Interviewer: The target is a tail assembly chaperone, with this sequence: MQHFIFNIDMTDGTEHRNVAATIADQVAFSTTRARHKWPTMQDDPLLFQNFLAFSALRRTGAFAGGWDDFAAQALAVELVEAADVDPTVPTTTAV

The starting minibinder is: MNLKRVMHRFVSTGDLERYAGDPERIRRIFIRNVRADGEVGERTKRILIRLARFLVRLYLWIESN

The predicted pose of the binder on its target:
């Protein structure tokens, strides 16, 4: 199961870093897509990416508005890392 | 814009199969070919380049299932 990690910039200057989208957010997209007759993740991957970021922020309490509010206020959503089925990644860097 | 159509426009089937274990290499090929495409508008190029890592990861994930 893929987990996606995003960096999100908001138009008001707010920054969200290392926001992890989970299975719950994928389910939320699937449910929302069916209700609103949105394109699938294959037909509109940009919508899928942005919704995952929105859902993760809302689920964790970092954003309180609805989808329309997020779509109006988000400046950029960028994938930082996708976790695969083997999530263990050694981190040895000291800065 | 359809994920499969976009990926195959900018990365050959051969390269997708050859580098399936190296997503960052596919991403670099994707970006190079997007930049070189004479028919794609500049705004669309910027969006595709920024989205490239997600598109590649999503494509590989879907094809592995």
């Amino acid at each position: 199961m893929q987990h996606f990690i995003f960096n999100i910039d908001m138009t008001d200057g707010t920054e969200h870093r290392n926001v992890a989208a989970t299975i719950a957010d994928q389910v939320a997209f699937s449910t929302t897509r069916a209700r609103h007759k949105w394109p699938t993740m294959q037909d509109d991957p940009l919508l899928f990416q942005n919704f995952l970021a929105f859902s993760a922020l809302r689920r964790t309490g970092a954003f309180a508005g609805g989808w329309d509010d997020f779509a109006a206020q988000a400046l950029a959503v960028e994938l930082v890392e996708a976790a695969d089925v083997d999530p263990t990644v050694p981190t040895t860097t000291a800065v | 814009m359809n994920l499969k159509r976009v990926m195959h426009r900018f990365v050959s089937t051969g390269d997708l199969e050859r580098y399936a274990g190296d997503p960052e290499r596919i991403r670099r090929i994707f970006i190079r070919n997007v930049r070189a495409d004479g028919e794609v508008g500049e705004r669309t190029k910027r969006i595709l380049i920024r989205l490239a890592r997600f598109l590649v990861r999503l494509y590989l994930w879907i094809e592995s299932n």

Designer: All structures and effects on binding here are computed estimates, untested by experiment.

Interviewer: What happens with R53M and F54N in the binder?

Designer: The calculation strongly disfavors the pair. Both sit in helix 4, where R53 rests against target L79 and F54 nestles among target F4, F6, P45, F48, Q49 and L79. The variant has no reliable modeled placement. A small polar asparagine probably suits that largely hydrophobic patch poorly, though the mutations aren't separated.

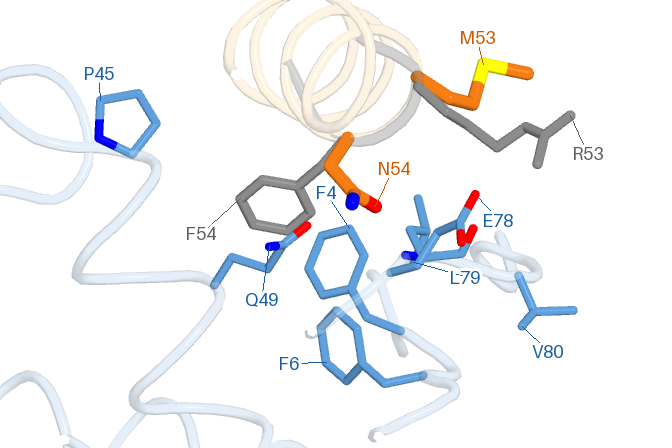
F54N and R53M are overlaid on the starting pose near target F4, F6, P45 and L79, with old side chains gray, new ones orange and target residues blue. Here and below, any dashes link polar atoms that lie close in one sampled model; a bond that most other predictions lack is treated as absent in the text.

Interviewer: How about L3I, G14R and R53K?

Designer: Together they are predicted to be helpful, and this design becomes the baseline. K53 keeps the contact with target L79 and adds a hydrogen bond to the backbone of target V80. In helix 1, I3 retains a backbone hydrogen bond and packing with target Q42 but loses target P45, while binder I62 loses target M41. Position 14, in helix 2, has no lasting contact either way. The added bond may explain the gain, but no mutation earns the credit alone.

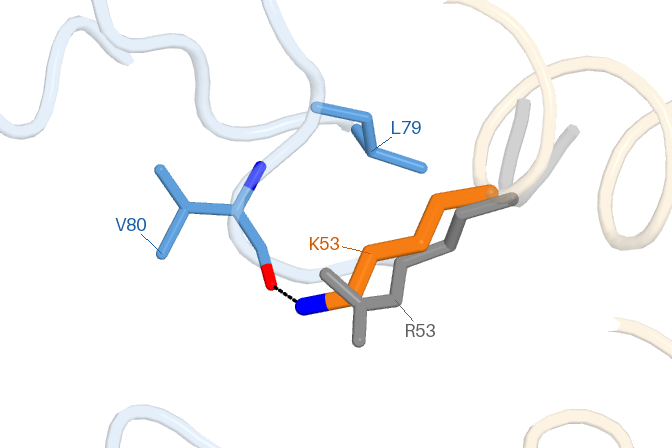
R53K is shown beside target L79 and V80.

Interviewer: What do I47M and R57D do?

Designer: They are expected to hurt badly. In the baseline's helix 4, I47 grazes target L46, and R57 lies against target L79 and A82. The new contacts are uncertain. Aspartate lacks arginine's reach and brings negative charge toward an acidic stretch of the target, a plausible cost, although I47M may contribute.

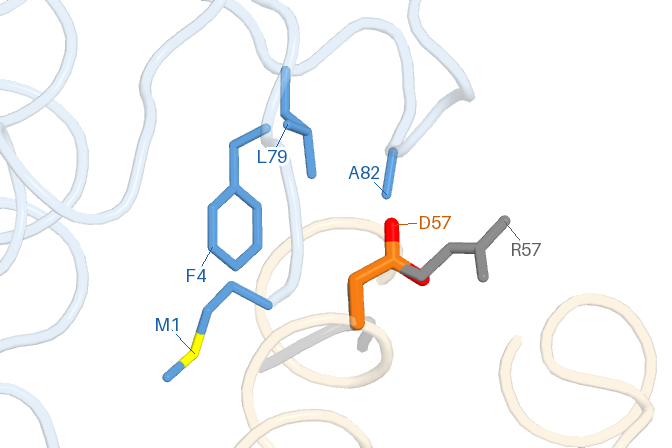
R57D appears with target M1, F4, L79 and A82.

Interviewer: And L58F alone?

Designer: It is predicted to weaken binding greatly. L58, in helix 4, meets target F48, whereas the phenylalanine variant cannot be placed with confidence. Both side chains are hydrophobic, so the ring's size or shape is the likely difficulty.

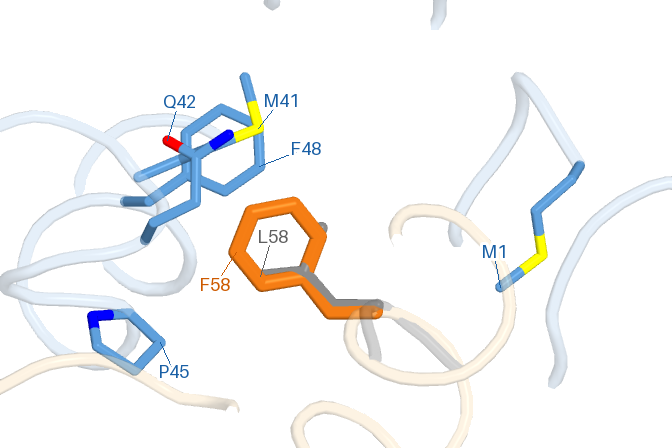
L58F is superimposed on the baseline pose near target M41, P45 and F48.

Interviewer: Suppose I3L and K53R restore those starting residues, alongside R57E?

Designer: That design is heavily disfavored by the calculation. In the baseline, I3 bonds to target Q42, K53 bonds to target V80, and R57 touches target L79 and A82. No dependable arrangement emerges for their replacements. Another acid at 57 suggests a charge problem, but the reversions could also matter.

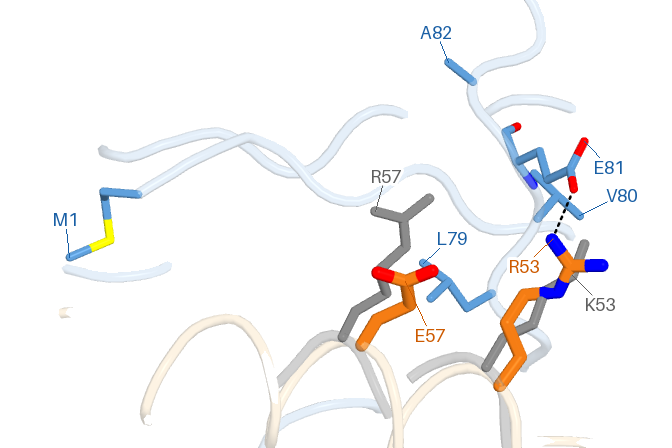
K53R and R57E are drawn with target L79, V80, E81 and A82.

Interviewer: What about pairing R57Y with L58F?

Designer: The combination is predicted to be very harmful. Rings replace the flexible arginine against target L79 and A82 and the leucine against target F48, and the binder's position becomes uncertain. L58F is already strongly disfavored alone, so this shows only that tyrosine at 57 doesn't rescue it.

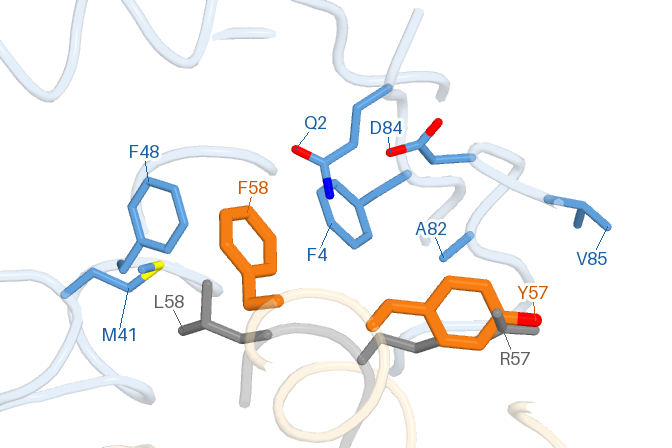
R57Y and L58F are shown with target F4, M41, F48 and A82.

Interviewer: How does L55F fare?

Designer: On this baseline, it is expected to hurt considerably. L55, in helix 4, leans on target P45. There is no trustworthy model of where the phenylalanine goes, so the contacts don't reveal the cause.

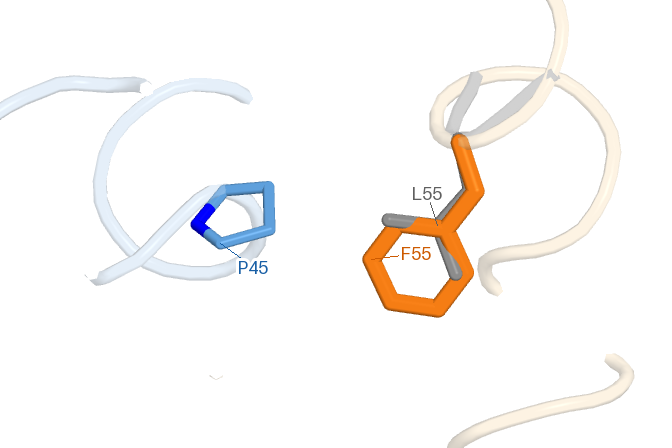
L55F is laid over the baseline pose beside target P45.

Interviewer: What follows from M1R, I47E and R50E?

Designer: Binding is predicted to weaken sharply. Binder M1, in the opening loop, shares a backbone hydrogen bond with target D43, I47 brushes target L46, and R50 forms a salt bridge with target E78. The variant finds no convincing fit. Reversing the charge at 50 could turn attraction into repulsion, though the blame can't be assigned to one mutation.

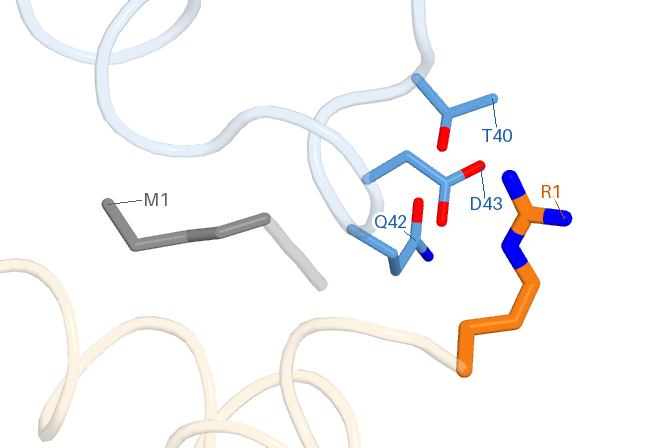
M1R is overlaid on the baseline pose near target T40, Q42 and D43.

Interviewer: What is the effect of F54L?

Designer: It is strongly disfavored by the calculation. Here F54 reaches target F4, F6, P45, F48, Q49, L52 and L79, while leucine leaves the complex poorly defined. Being hydrophobic apparently isn't enough: this patch seems to need the broad aromatic ring.

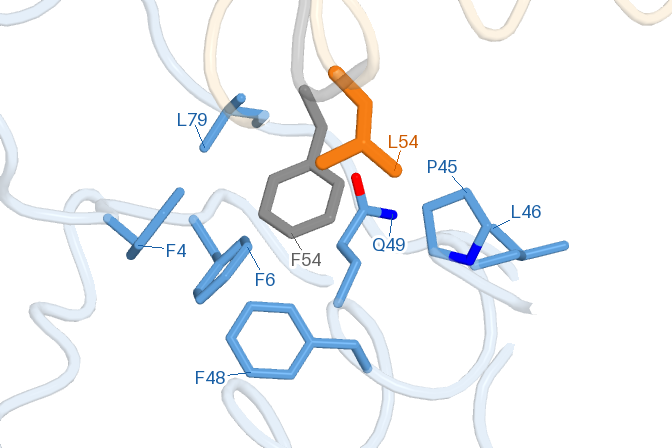
F54L is pictured among target F4, F6, P45, F48 and L79.

Interviewer: And I47V with L51Q?

Designer: They are predicted to strengthen binding, and both enter the baseline. V47 only skims target L46, as isoleucine does. Also in helix 4, Q51 preserves leucine's packing against target L46 and adds hydrogen bonds to target Q49 and the backbone of target V77. Binder R57 gains a bond to the backbone of target A82 too. Glutamine's amide can satisfy polar groups that leucine cannot, a likely benefit, although its effect isn't isolated from I47V.

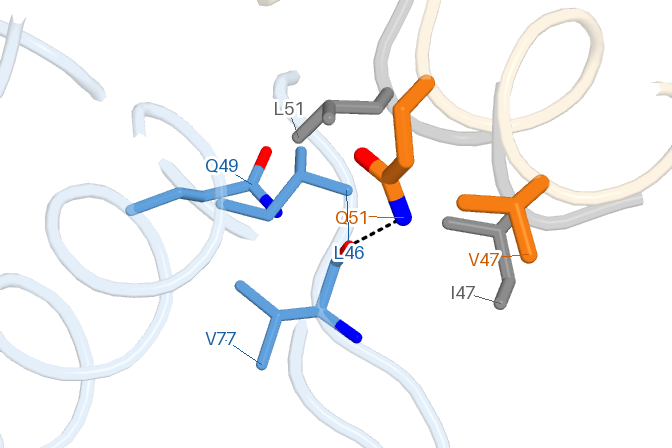
L51Q and I47V appear beside target L46, Q49 and V77.

Interviewer: Where does L55V come out?

Designer: The calculation disfavors it by a wide margin. L55 touches target P45, but V55 makes no persistent contact with the target. Valine is probably too short to bridge the gap, and its branching near the backbone is also less suited to a helix.

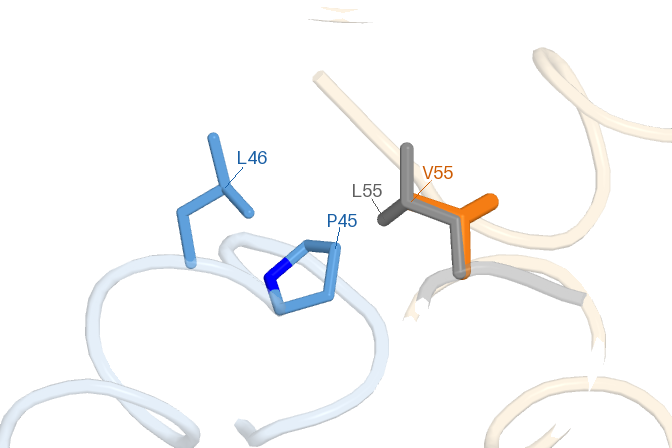
L55V is drawn with target P45 and L46.

Interviewer: What does W61L do?

Designer: It is expected to hurt, though less severely. W61, late in helix 4, spreads across target M1, Q2, F4, M41 and F48, while leucine reaches only Q2. Binder R57 also loses its hydrogen bond to target A82. Tryptophan's wide ring system seems to cover surface that leucine leaves exposed.

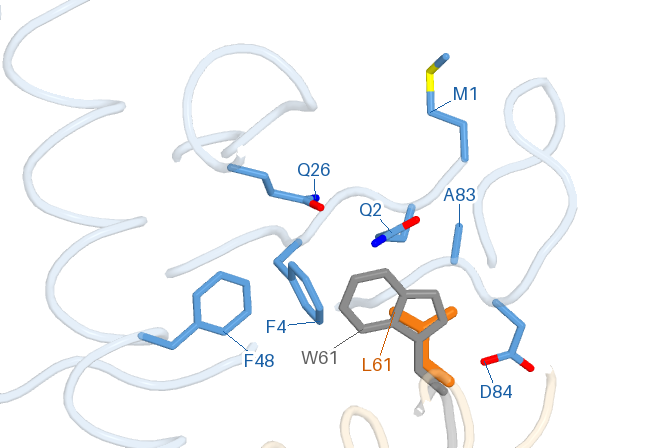
W61L is shown near target M1, Q2, F4 and F48.

Interviewer: How about I3Q?

Designer: It is predicted to be very harmful. Yet both residues make the backbone hydrogen bond with target Q42 and, on this baseline, lie against target Q42 and P45. Elsewhere, the bond from binder R57 to target A82 disappears. A polar side chain may be less comfortable here, but the contacts don't explain so large a drop.

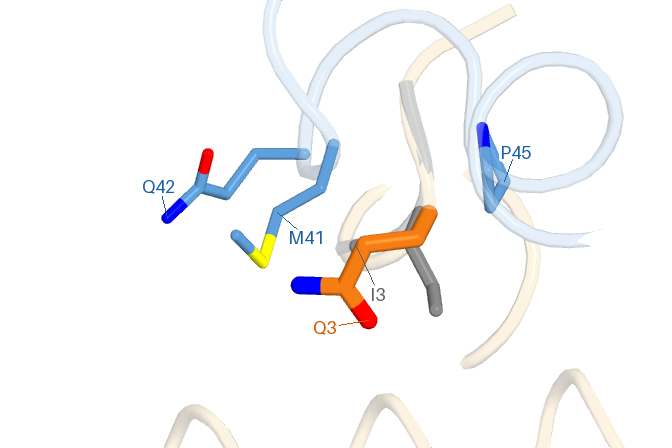
I3Q appears alongside target M41, Q42 and P45.

Interviewer: What happens with F54D?

Designer: Binding is predicted to weaken drastically. The baseline's ring sits among target F4, F6, P45, F48, Q49 and L79, and the aspartate variant has no credible placement. It probably shares the missing-ring problem of asparagine and leucine, with the added cost of putting a charge in oily surroundings.

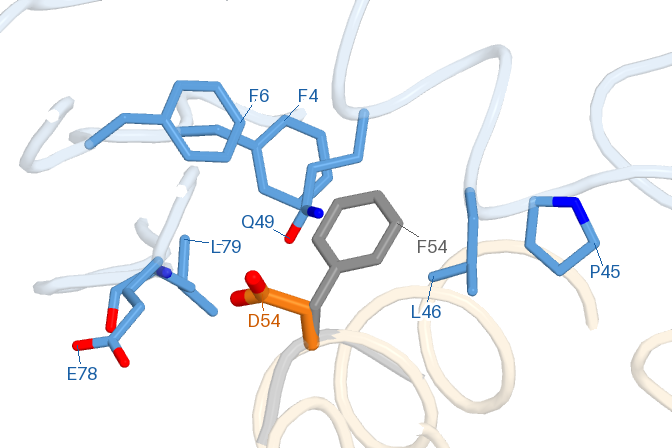
F54D is superimposed on the baseline pose near target F4, F6, P45 and L79.

Interviewer: And L58Y?

Designer: That is expected to hurt a great deal. L58 now fits against target P45 and F48, whereas tyrosine's contacts can't be assigned reliably. Together with L58F, this suggests a space that accommodates leucine better than an aromatic ring.

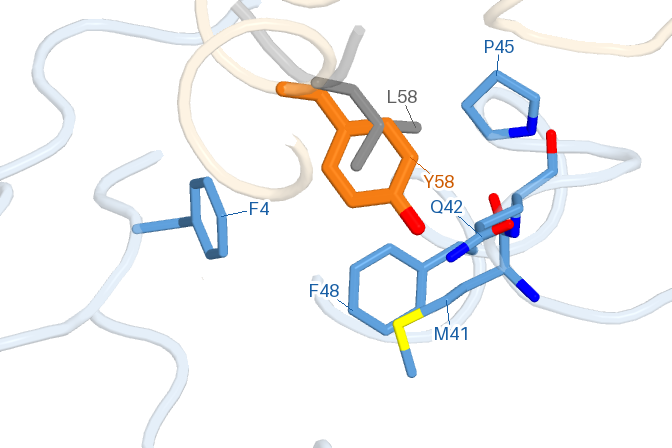
L58Y is pictured with target F4, M41, P45 and F48.

Interviewer: What about R5T?

Designer: It is predicted to be harmless, with no clear gain, so the baseline keeps R5. Neither residue at this helix 1 position engages the target consistently, which probably explains the indifference.

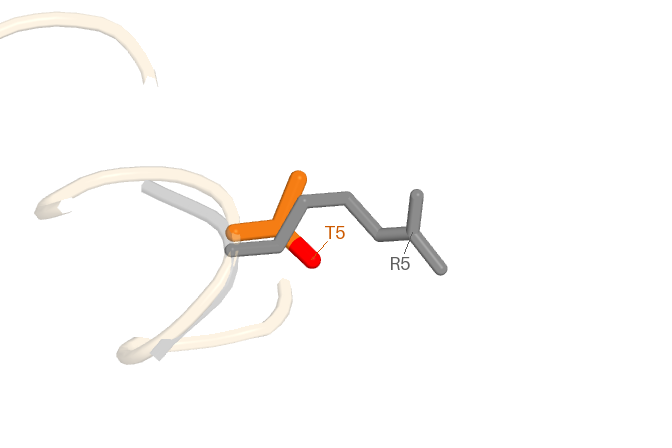
R5T is shown with no target residue close enough to draw.

Interviewer: How does L55F fare on the current baseline?

Designer: Here it is favored by the calculation and carried forward. F55 keeps leucine's contact with target P45 and extends to target L46, plausibly burying more hydrophobic surface. Binder R57 also gains a salt bridge with target E81. The earlier, strongly disfavored L55F design differs only in lacking I47V and L51Q, so the outcome appears to depend on one or both, though the contacts don't show how.

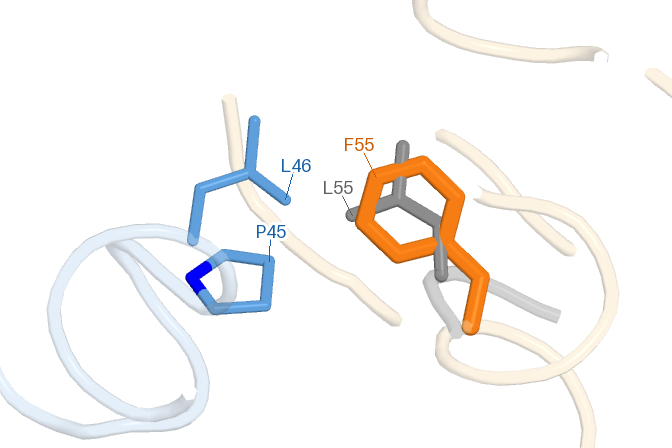
L55F is drawn beside target P45 and L46.

Interviewer: Which design is best overall?

Designer: The one carrying L3I, G14R, I47V, L51Q, R53K and L55F. The calculation favors it greatly over the start, and its interface is modeled with confidence.

Its sequence is: MNIKRVMHRFVSTRDLERYAGDPERIRRIFIRNVRADGEVGERTKRVLIRQAKFFVRLYLWIESN

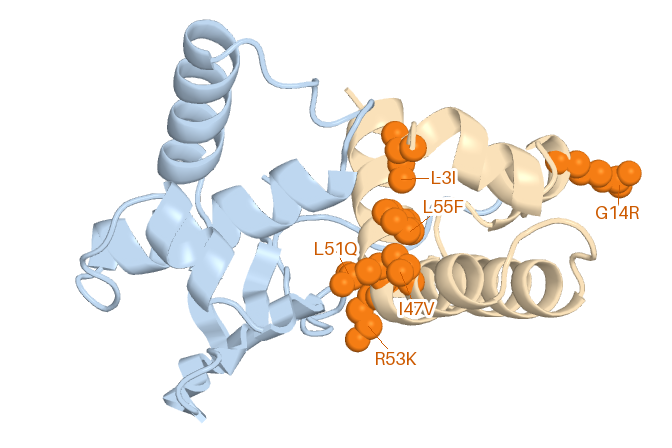
The whole final complex shows the target in pale blue and the binder in pale orange, with side chains that differ from the start as orange spheres.

Interviewer: So what does this target want from a binder?

Designer: The predictions favor a hydrophobic face on helix 4 with closely matched shapes. Binder F54 supplies a ring for the patch around target F4, F6, F48 and L79. L58 fits against target P45 and F48, and W61 covers target Q2, F4, M41 and F48. Position 55 needs enough reach to meet target P45, with phenylalanine preferred only in the design containing V47 and Q51.

Around that face, they favor designs with polar partners: Q51 for target Q49 and the V77 backbone, and long, positive K53 and R57 for packing on target L79 and pairing with target E81. The binder's opening residues hydrogen-bond to target Q42 and D43, with a hydrophobic side chain preferred at position 3.

They argue against smaller residues at 54 or 61, valine at 55, aromatics at 58 and glutamine at 3. Acids at 50 and 57 also look risky, though that evidence comes only from combined mutations.